Designing an antibody against a Georgenia DUF1330 protein

The surface this antibody covers is mostly helical, mixing small nonpolar side chains with acidic ones, and extends onto neighbouring strands that carry arginines. It belongs to a DUF1330 domain-containing protein from an unclassified Georgenia, and the sequence here may be just one domain.

Target sequence: MTTYVIARIREIMDPDRFDEYRTGMPAALAQYGGRYLVRGALEDVAEGGEPERIAVIEFPSREAADTFWNSEEYTALRNLREGATIVQIGIVDGVMPQP

Starting antibody Fv: VH: EVKLEESGGGLVQPGGSMKLSCAASGFTFSIVNMDWVRQSPEKGLEWVAEIRAKEDNYAIHYAESVKGRFTVSRDDSKSSVYLQMNSLRAEDTGIYYCSGDEPLYWGQGTLVTVSA VL: QVVLTQSPGIMSASPGEKVTITCSASSSVSAIYWFQQKPGTSPKLWIYSTPNLMSGVPARFRGSGSGTSYSLTISRMEAEDAATYYCQQLKYYPYTFGGGTKLEIK

Backbone model:
Amino acid sequence: MTTYVIARIREIMDPDRFDEYRTGMPAALAQYGGRYLVRGALEDVAEGGEPERIAVIEFPSREAADTFWNSEEYTALRNLREGATIVQIGIVDGVMPQP
Amino acid sequence: EVKLEESGGGLVQPGGSMKLSCAASGFTFSIVNMDWVRQSPEKGLEWVAEIRAKEDNYAIHYAESVKGRFTVSRDDSKSSVYLQMNSLRAEDTGIYYCSGDEPLYWGQGTLVTVSA
Amino acid sequence: QVVLTQSPGIMSASPGEKVTITCSASSSVSAIYWFQQKPGTSPKLWIYSTPNLMSGVPARFRGSGSGTSYSLTISRMEAEDAATYYCQQLKYYPYTFGGGTKLEIK
């Protein structure tokens, strides 16, 4: 079952440390079958709120996402951004995979 | 599978110009920063230029040794990045690699030789 | 710019020997990336964000360090580990590489 990690980046207090985190993320994701689907600011706010930076990461399964989240690789990356951002990160199961 | 293919290298005289191309596939190009890195026996690996992804407004950065002479650009609709090299010098000789999501993906390289 | 100084420039090791390659930065960085390159091929990301091994990299490799001092360690040298290794910093523009360490098998 496809699983998505959705991050809303509310504030970046230390852009250099956040960029170092972003730099290492693709390599770590690839090792667990993850990939970015969305990475950037909301271009149009159709309703409510202000534009904010969003990332959407796709994993092939909840197990893959959970394993990545608890991995030594991600832990090292998370430490790079500690104190550098205000972020909300959630994990959600998707619908049935499309061909 | 991710694939980066450089092209456009060859022999050129000092003071000449050359344009390199890099075609990408296997990933969403518009969210990936693209870099040029060159390699020579004398200097090893040397970062040359970067053009960042759309989320960073396509910001561009150059190594000091190439500022004013090289221009990096990208065309997201063609999943391609380019390096226009002007006023070439002998020290610009090397293999030029295209790199995506630096440091993650690398092409095979294209040889540029600047020689009288 | 941040200058990365690798040491040694070239070394040989017998099978089973411990190998340590250092990468010193002229000012503090947060992480170092290591590349392995064999003749006739492109550099290959080997260790990222300091301690993380790329998929397929043998567990005998270790990356460590902080601030200005970083190292790549091979706990027991194997013949297949013979290659040139480069470090890179990706914190400050211009991005910079170390000069490389050519590691040979005895």
């Amino acid at each position: 079952m496809t699983t998505y990690v959705i991050a809303r980046i509310r504030e970046i207090m230390d852009p250099d440390r956040f960029d170092e985190y972003r730099t290492g993320m693709p390599a770590a994701l690839a090792q667990y079958g993850g990939r970015y689907l969305v990475r950037g600011a909301l271009e149009d706010v159709a309703e409510g709120g202000e534009p904010e930076r969003i990332a959407v990461i796709e994993f092939p399964s909840r197990e893959a996402a959970d394993t990545f989240w608890n991995s030594e690789e991600y832990t090292a990356l998370r430490n790079l951004r500690e104190g550098a951002t205000i972020v909300q990160i959630g994990i959600v199961d998707g619908v049935m995979p499309q061909p | 599978e991710v694939k980066l293919e450089e092209s456009g290298g060859g022999l050129v005289q000092p003071g000449g110009s050359m344009k390199l191309s890099c075609a990408a596939s296997g990933f969403t190009f518009s969210i990936v920063n693209m870099d040029w890195v060159r390699q020579s026996p004398e200097k090893g690996l040397e970062w040359v230029a970067e053009i960042r992804a759309k989320e960073d407004n396509y910001a561009i950065h150059y190594a000091e040794s190439v500022k004013g002479r090289f221009t990096v650009s990208r065309d997201d609709s063609k999943s391609s990045v380019y390096l226009q090299m002007n006023s070439l010098r002998a020290e610009d000789t090397g293999i030029y690699y295209c790199s995506g999501d630096e440091p993650l993906y690398w092409g095979q390289g294209t040889l540029v030789t600047v020689s009288a | 710019q941040v200058v990365l100084t690798q040491s040694p420039g070239i070394m040989s090791a017998s099978p089973g020997e411990k190998v340590t390659i250092t990468c010193s930065a002229s000012s503090s960085v947060s992480a170092i990336y290591w590349f392995q390159q064999k003749p006739g091929t492109s550099p290959k990301l080997w260790i990222y964000s300091t301690p993380n091994l790329m998929s397929g990299v043998p567990a005998r490799f270790r990356g460590s360090g902080s601030g200005t001092s970083y190292s790549l360690t091979i706990s027991r040298m194997e013949a297949e580990d013979a290659a040139t290794y480069y470090c890179q910093q990706l914190k400050y523009y211009p991005y910079t590489f170390g000069g490389g360490t050519k590691l040979e098998i005895k």

All structures and binding effects below come from computation, not measurement. Numbering runs sequentially along each chain rather than following an antibody scheme. Antibody residues are marked heavy or light, and unmarked residues are the target's. Each mutant is made from, and compared with, the best design so far, beginning with the starting antibody.

Q: Light N52, in CDR-L2, lies against E73 and hydrogen-bonds to its backbone. In the CDR3 loops, heavy E102 grazes T23 and light Y92 grazes D16. How would you describe the impact of heavy E102F with light N52K/Y92I on binding?

A: Negative, the prediction says. The lysine forms a salt bridge with E72, but neither of the other new residues holds a contact. Light Y33 loses T23, light P51 loses A76, and light Y48 loses its hydrogen bond to Q31. An exposed salt bridge may be too little compensation.

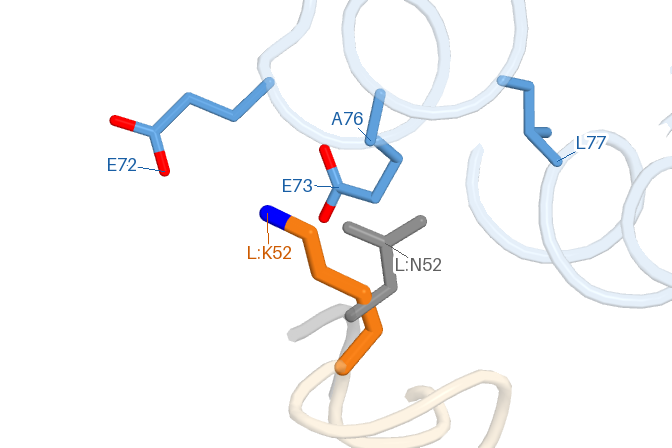
Light N52K near target E72, E73, A76 and L77, with the old side chain gray, the new one orange and target residues blue. Each close-up shows one of several predicted models, with close polar atoms joined by dashes; the text counts only contacts that most of the models share.

Q: Light Y48, a framework residue, rests on A27, A28 and Q31 and hydrogen-bonds to Q31. Hypothetically, would light Y48M make binding worse or better?

A: Neither, as modelled, so the tyrosine stays. Methionine covers the same residues and reaches E73, while nearby contacts are both gained and lost. This suggests that nonpolar coverage can do the job without the tyrosine's hydroxyl.

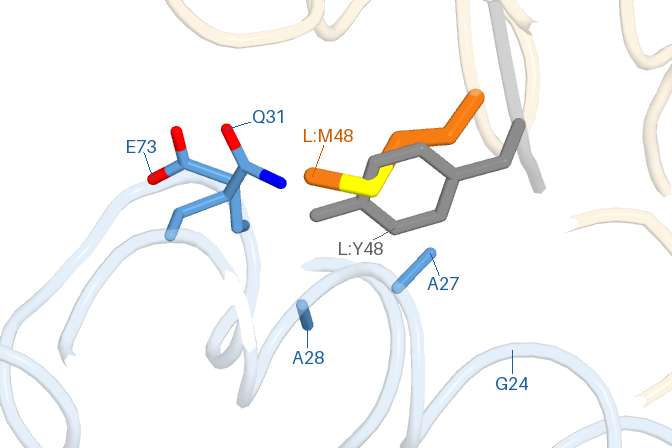
Light Y48M beside target A27, A28, Q31 and E73.

Q: Heavy D56, in CDR-H2, forms salt bridges with R22 and R53, close to the like-charged D19. Light N52 touches E73, and light L90, in CDR-L3, touches T23. If heavy D56W and light N52K/L90F were adopted, would they be worth keeping?

A: No, predicted binding declines sharply. The mutant has no reliable placement on the target, so its contacts cannot be read. Tryptophan removes a charge that suits the arginines, and either new ring could crowd the interface, but the cause is unresolved.

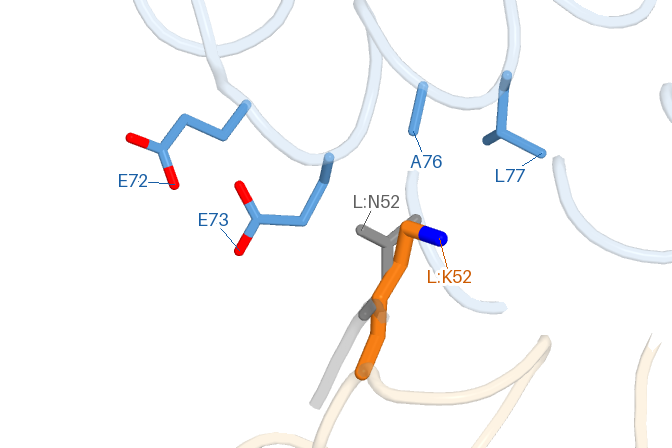
Light N52K near target E72, E73, A76 and L77.

Q: Light N52 still has its contact and backbone hydrogen bond with E73. Good or bad for binding: light N52F?

A: Good, by prediction, and this becomes the best design so far. The ring spreads across E72, E73 and A76, although light Y48 and light L53 lose hydrogen bonds to Q31. Even an acidic helix offers nonpolar surface, here an alanine and the glutamates' carbon stems, and covering it probably explains the gain.

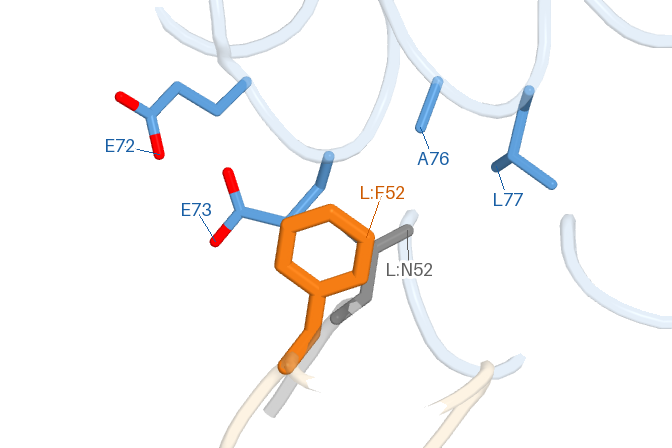
Light N52F beside target E72, E73, A76 and L77.

Q: Heavy I31, in CDR-H1, sits against strand residues Y36, L37 and R39, while light Y48 covers A27, A28 and Q31. Is heavy I31M with light Y48D an improvement or a regression?

A: A large predicted regression, with no dependable bound arrangement. Since methionine is tolerated at light 48, a plausible cause is the cost of burying aspartate's charge against two alanines. Losing the branched shape of heavy I31 may also matter.

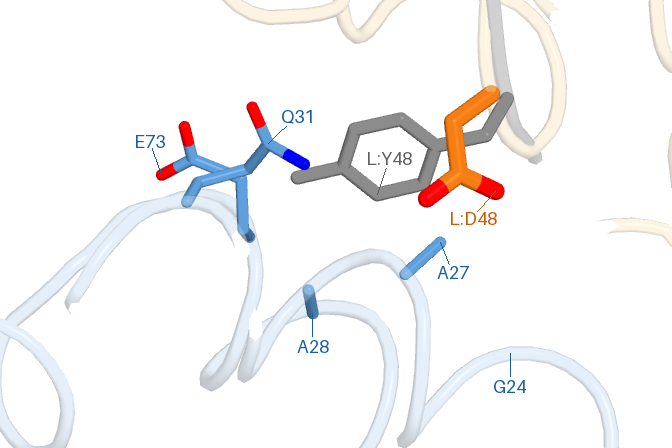
Light Y48D near target A27, A28, Q31 and E73, with the mutant laid onto the earlier design's pose.

Q: Heavy V32 in CDR-H1 and light T50 in CDR-L2 have no regular target partner, and heavy E102 only brushes T23. How would you describe the impact of heavy V32T/E102F with light T50V?

A: Negligible, according to the prediction, and none is kept. None of the new side chains engages the target consistently, so the added ring apparently has nothing to cover from where it sits.

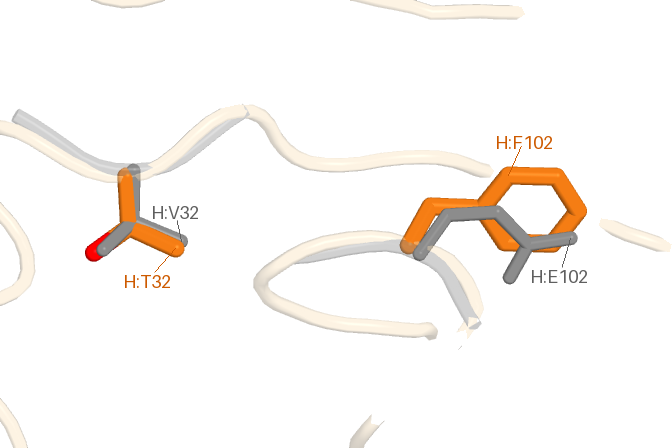
Heavy V32T/E102F, with no target residue close enough to draw.

Q: Light A31 and light I32, in CDR-L1, make no lasting target contact, nor does light T50. Hypothetically, would light A31L/I32M/T50V make binding worse or better?

A: Neither; computed binding is about the same, and the set is dropped. The leucine reaches E20, T23 and L80, while the other two stay clear of the target. The contacts do not explain why that extra reach brings no benefit.

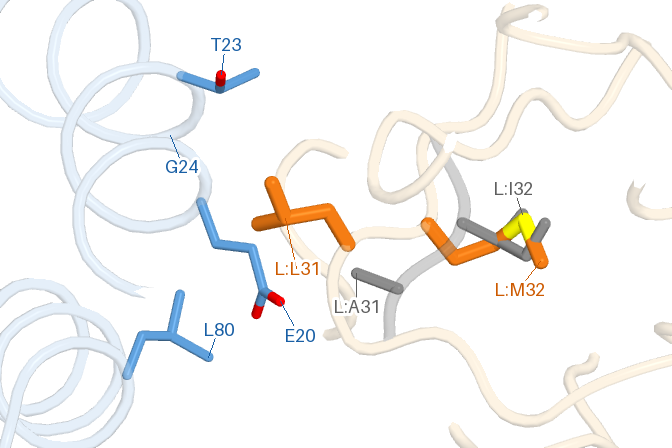
Light A31L/I32M near target E20, T23, G24 and L80.

Q: Heavy R52, in CDR-H2, forms a salt bridge with D19 while sitting near the like-charged R22. Heavy D101, in CDR-H3, leans on P26. If heavy R52A/D101H were adopted, would it be worth keeping?

A: No, modelled binding declines. Alanine cannot reach D19, histidine only skims P26, and heavy P103 replaces heavy L104 against P26 and A27. Either the lost charge pair or the shifted loop could be responsible.

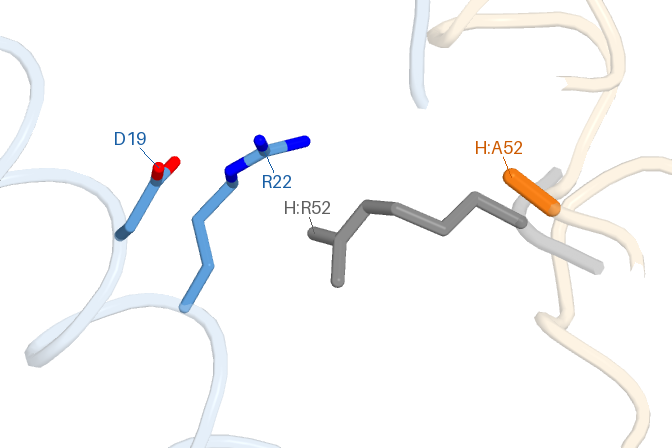
Heavy R52A near target D19 and R22.

Q: In CDR-H3, heavy E102 brushes T23 and heavy P103 has no consistent target contact. Good or bad for binding: heavy E102F/P103S?

A: Good, as computed, and both mutations are carried forward. The phenylalanine now lies against R22, T23 and P26, while the serine stays off the target. The same ring found no partner in mutants that kept the proline, so a more flexible loop may be what lets it settle. Serine is not tested alone, so the credit belongs to the pair.

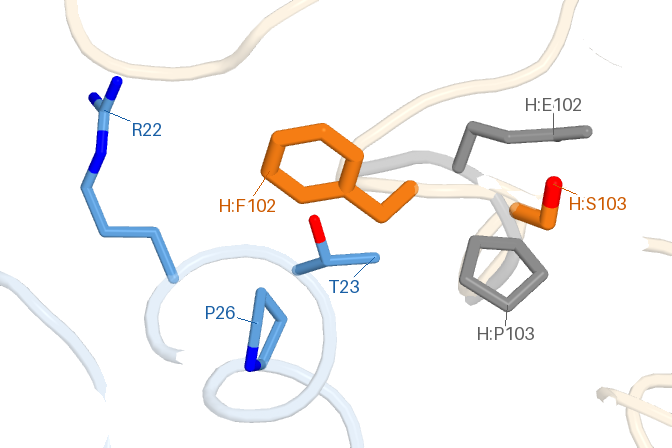
Heavy E102F/P103S beside target R22, T23 and P26.

Q: Heavy V32 and heavy N33, in CDR-H1, and light A31 all lack a stable target contact. Is heavy V32T/N33V with light A31L an improvement or a regression?

A: A predicted improvement, and all three join the best design so far. Light L31 meets L80, a natural nonpolar pairing, and light Y48 reaches E73, though heavy F102 loses R22. The two new heavy residues stay off the target and may shape the loops instead. Heavy V32T and light A31L each appeared in neutral mutants, so the contacts do not settle which mutation helps.

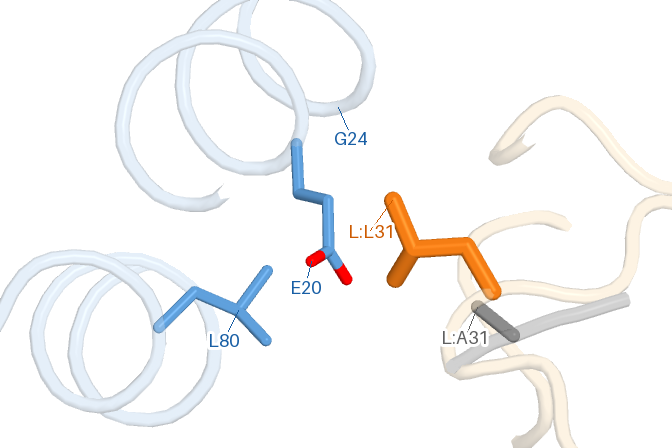
Light A31L near target E20, G24 and L80.

Q: Heavy L104, in CDR-H3, nestles against P26, A27 and A30. How would you describe the impact of heavy L104Y?

A: Negative in the model, so leucine stays. Tyrosine touches the same residues, but heavy F102 loses P26 and light M54 loses Q31. The larger side chain probably nudges its neighbours out of place.

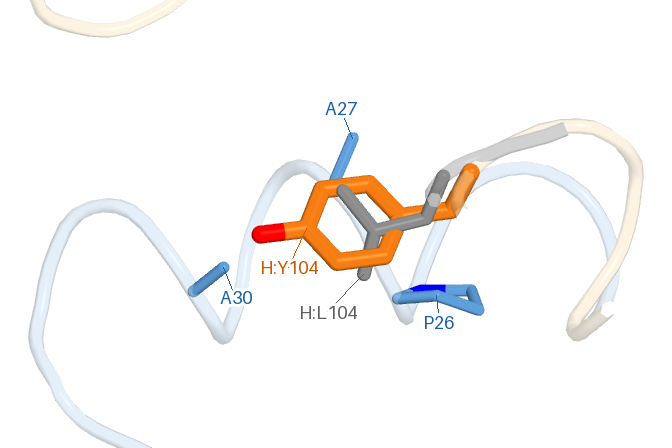
Heavy L104Y beside target P26, A27 and A30.

Q: Heavy R52 pairs with D19, heavy F102 covers T23 and P26, and light F52 spans E72, E73 and A76. Hypothetically, would heavy R52Y/F102Q with light F52N make binding worse or better?

A: Much worse, by prediction. The tyrosine loses D19 and only grazes R22, the glutamine still touches T23 and P26, and the asparagine retains only E73. Giving up a salt bridge and both phenylalanines probably compounds the damage, and the light-chain change undoes an earlier gain.

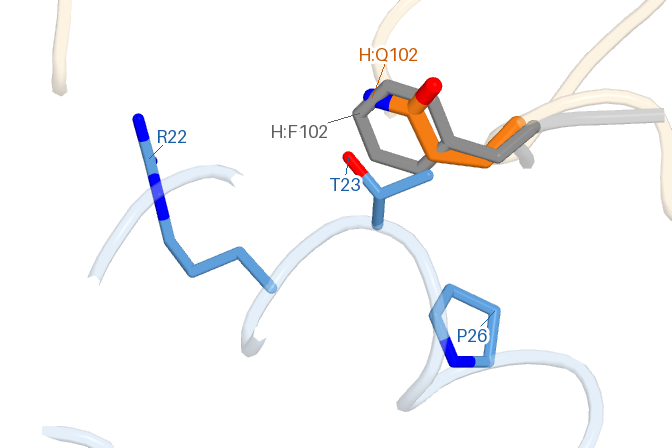
Heavy F102Q beside target R22, T23 and P26.

Q: Heavy D56 forms a salt bridge with R22, and heavy F102 rests on T23 and P26. If heavy D56Q/F102M were adopted, would it be worth keeping?

A: No, binding is expected to decline. Neutral glutamine only brushes D19 and R22, and methionine keeps T23 but misses P26. The missing charge, the missing flat ring or both could account for it.

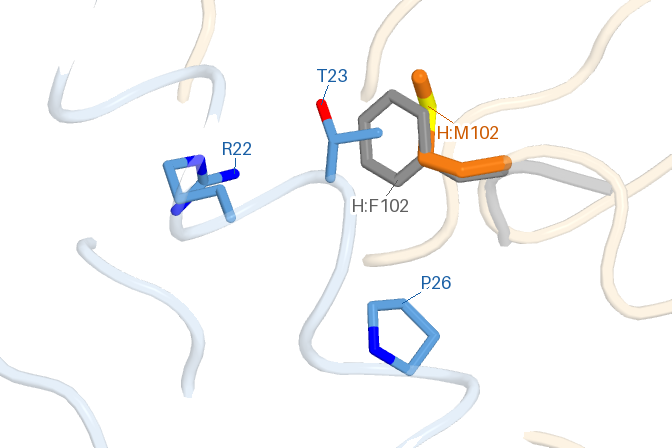
Heavy F102M near target R22, T23 and P26.

Q: Heavy F102 covers T23 and P26, and light L31 touches L80. Good or bad for binding: heavy F102L with light L31A?

A: Bad, as predicted. The leucine reaches only T23, the alanine falls short of L80, and heavy R52 loses its salt bridge with D19. Shrinking both side chains likely leaves too little nonpolar surface covered.

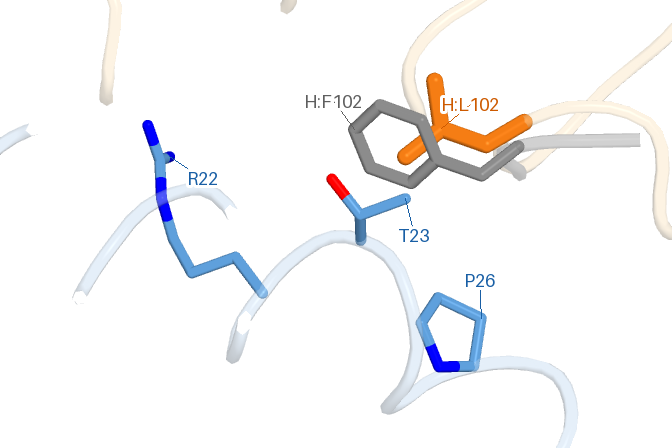
Heavy F102L near target R22, T23 and P26.

Q: Light S30, in CDR-L1, hydrogen-bonds to E20, and light F52 lies across E72, E73 and A76. Is light S30H/F52G an improvement or a regression?

A: A regression in the model. Histidine keeps the hydrogen bond and adds packing against E20 and L80, but glycine makes only glancing contact with E73. Given the ring's earlier benefit on its own, its removal is the likelier cause.

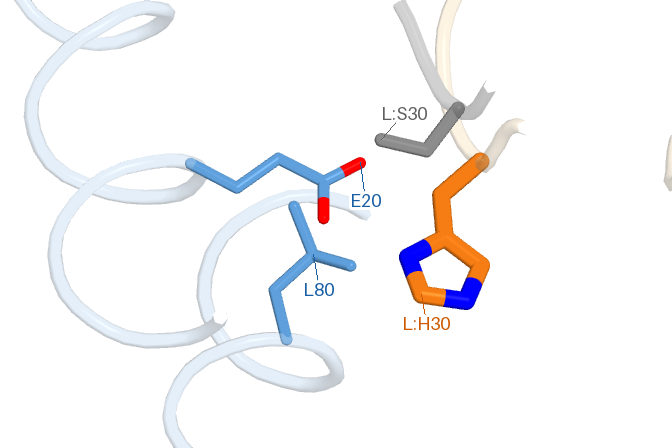
Light S30H beside target E20 and L80.

Q: Heavy E55, in CDR-H2, forms salt bridges with R22, R39 and R53. Light Y48 covers A27, A28, Q31 and E73. How would you describe the impact of heavy E55N with light Y48V?

A: Negligible, the computation suggests, and neither is kept. Asparagine gives up the salt bridges but stays against R39 and hydrogen-bonds to its backbone. Valine only skims A27 and E73, while light L31 gains E20 and T23. The contacts do not fully explain this tolerance, though exposed salt bridges often contribute little because water competes for the charges.

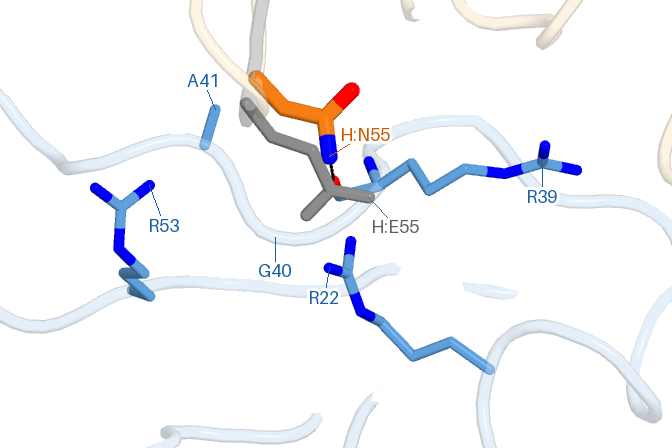
Heavy E55N near target R22, R39, G40 and R53.

The best design overall carries heavy V32T/N33V/E102F/P103S and light A31L/N52F. It is predicted to bind far better than the starting antibody, with a confidently modelled interface.

Final antibody Fv: VH: EVKLEESGGGLVQPGGSMKLSCAASGFTFSITVMDWVRQSPEKGLEWVAEIRAKEDNYAIHYAESVKGRFTVSRDDSKSSVYLQMNSLRAEDTGIYYCSGDFSLYWGQGTLVTVSA VL: QVVLTQSPGIMSASPGEKVTITCSASSSVSLIYWFQQKPGTSPKLWIYSTPFLMSGVPARFRGSGSGTSYSLTISRMEAEDAATYYCQQLKYYPYTFGGGTKLEIK

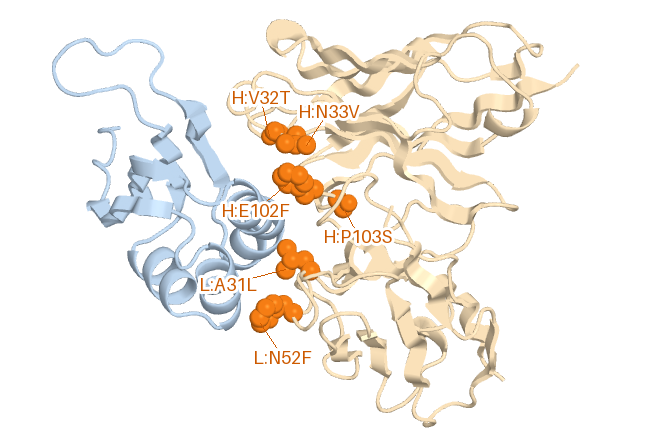
The final complex, with the target pale blue, the antibody pale orange and side chains that differ from the start as orange spheres.

For this target, the predictions favor well-fitted nonpolar side chains over the helices. The clearest cases are phenylalanine at light 52, across E72, E73 and A76, and leucine rather than tyrosine at heavy 104, against P26, A27 and A30. They also favor phenylalanine at heavy 102 over T23 and P26, together with serine at heavy 103, and leucine at light 31 toward L80, together with heavy T32 and heavy V33.

On the charged side, they favor keeping heavy R52 opposite D19 and heavy D56 opposite R22, with heavy I31 against the strand, although these are only ever changed alongside other mutations. Heavy 55 and light 48 look more forgiving, with light 48 accepting uncharged alternatives. The modelled outcomes argue against aspartate at light 48, extra bulk at heavy 104, giving up either phenylalanine, and assuming that a new contact or salt bridge must help.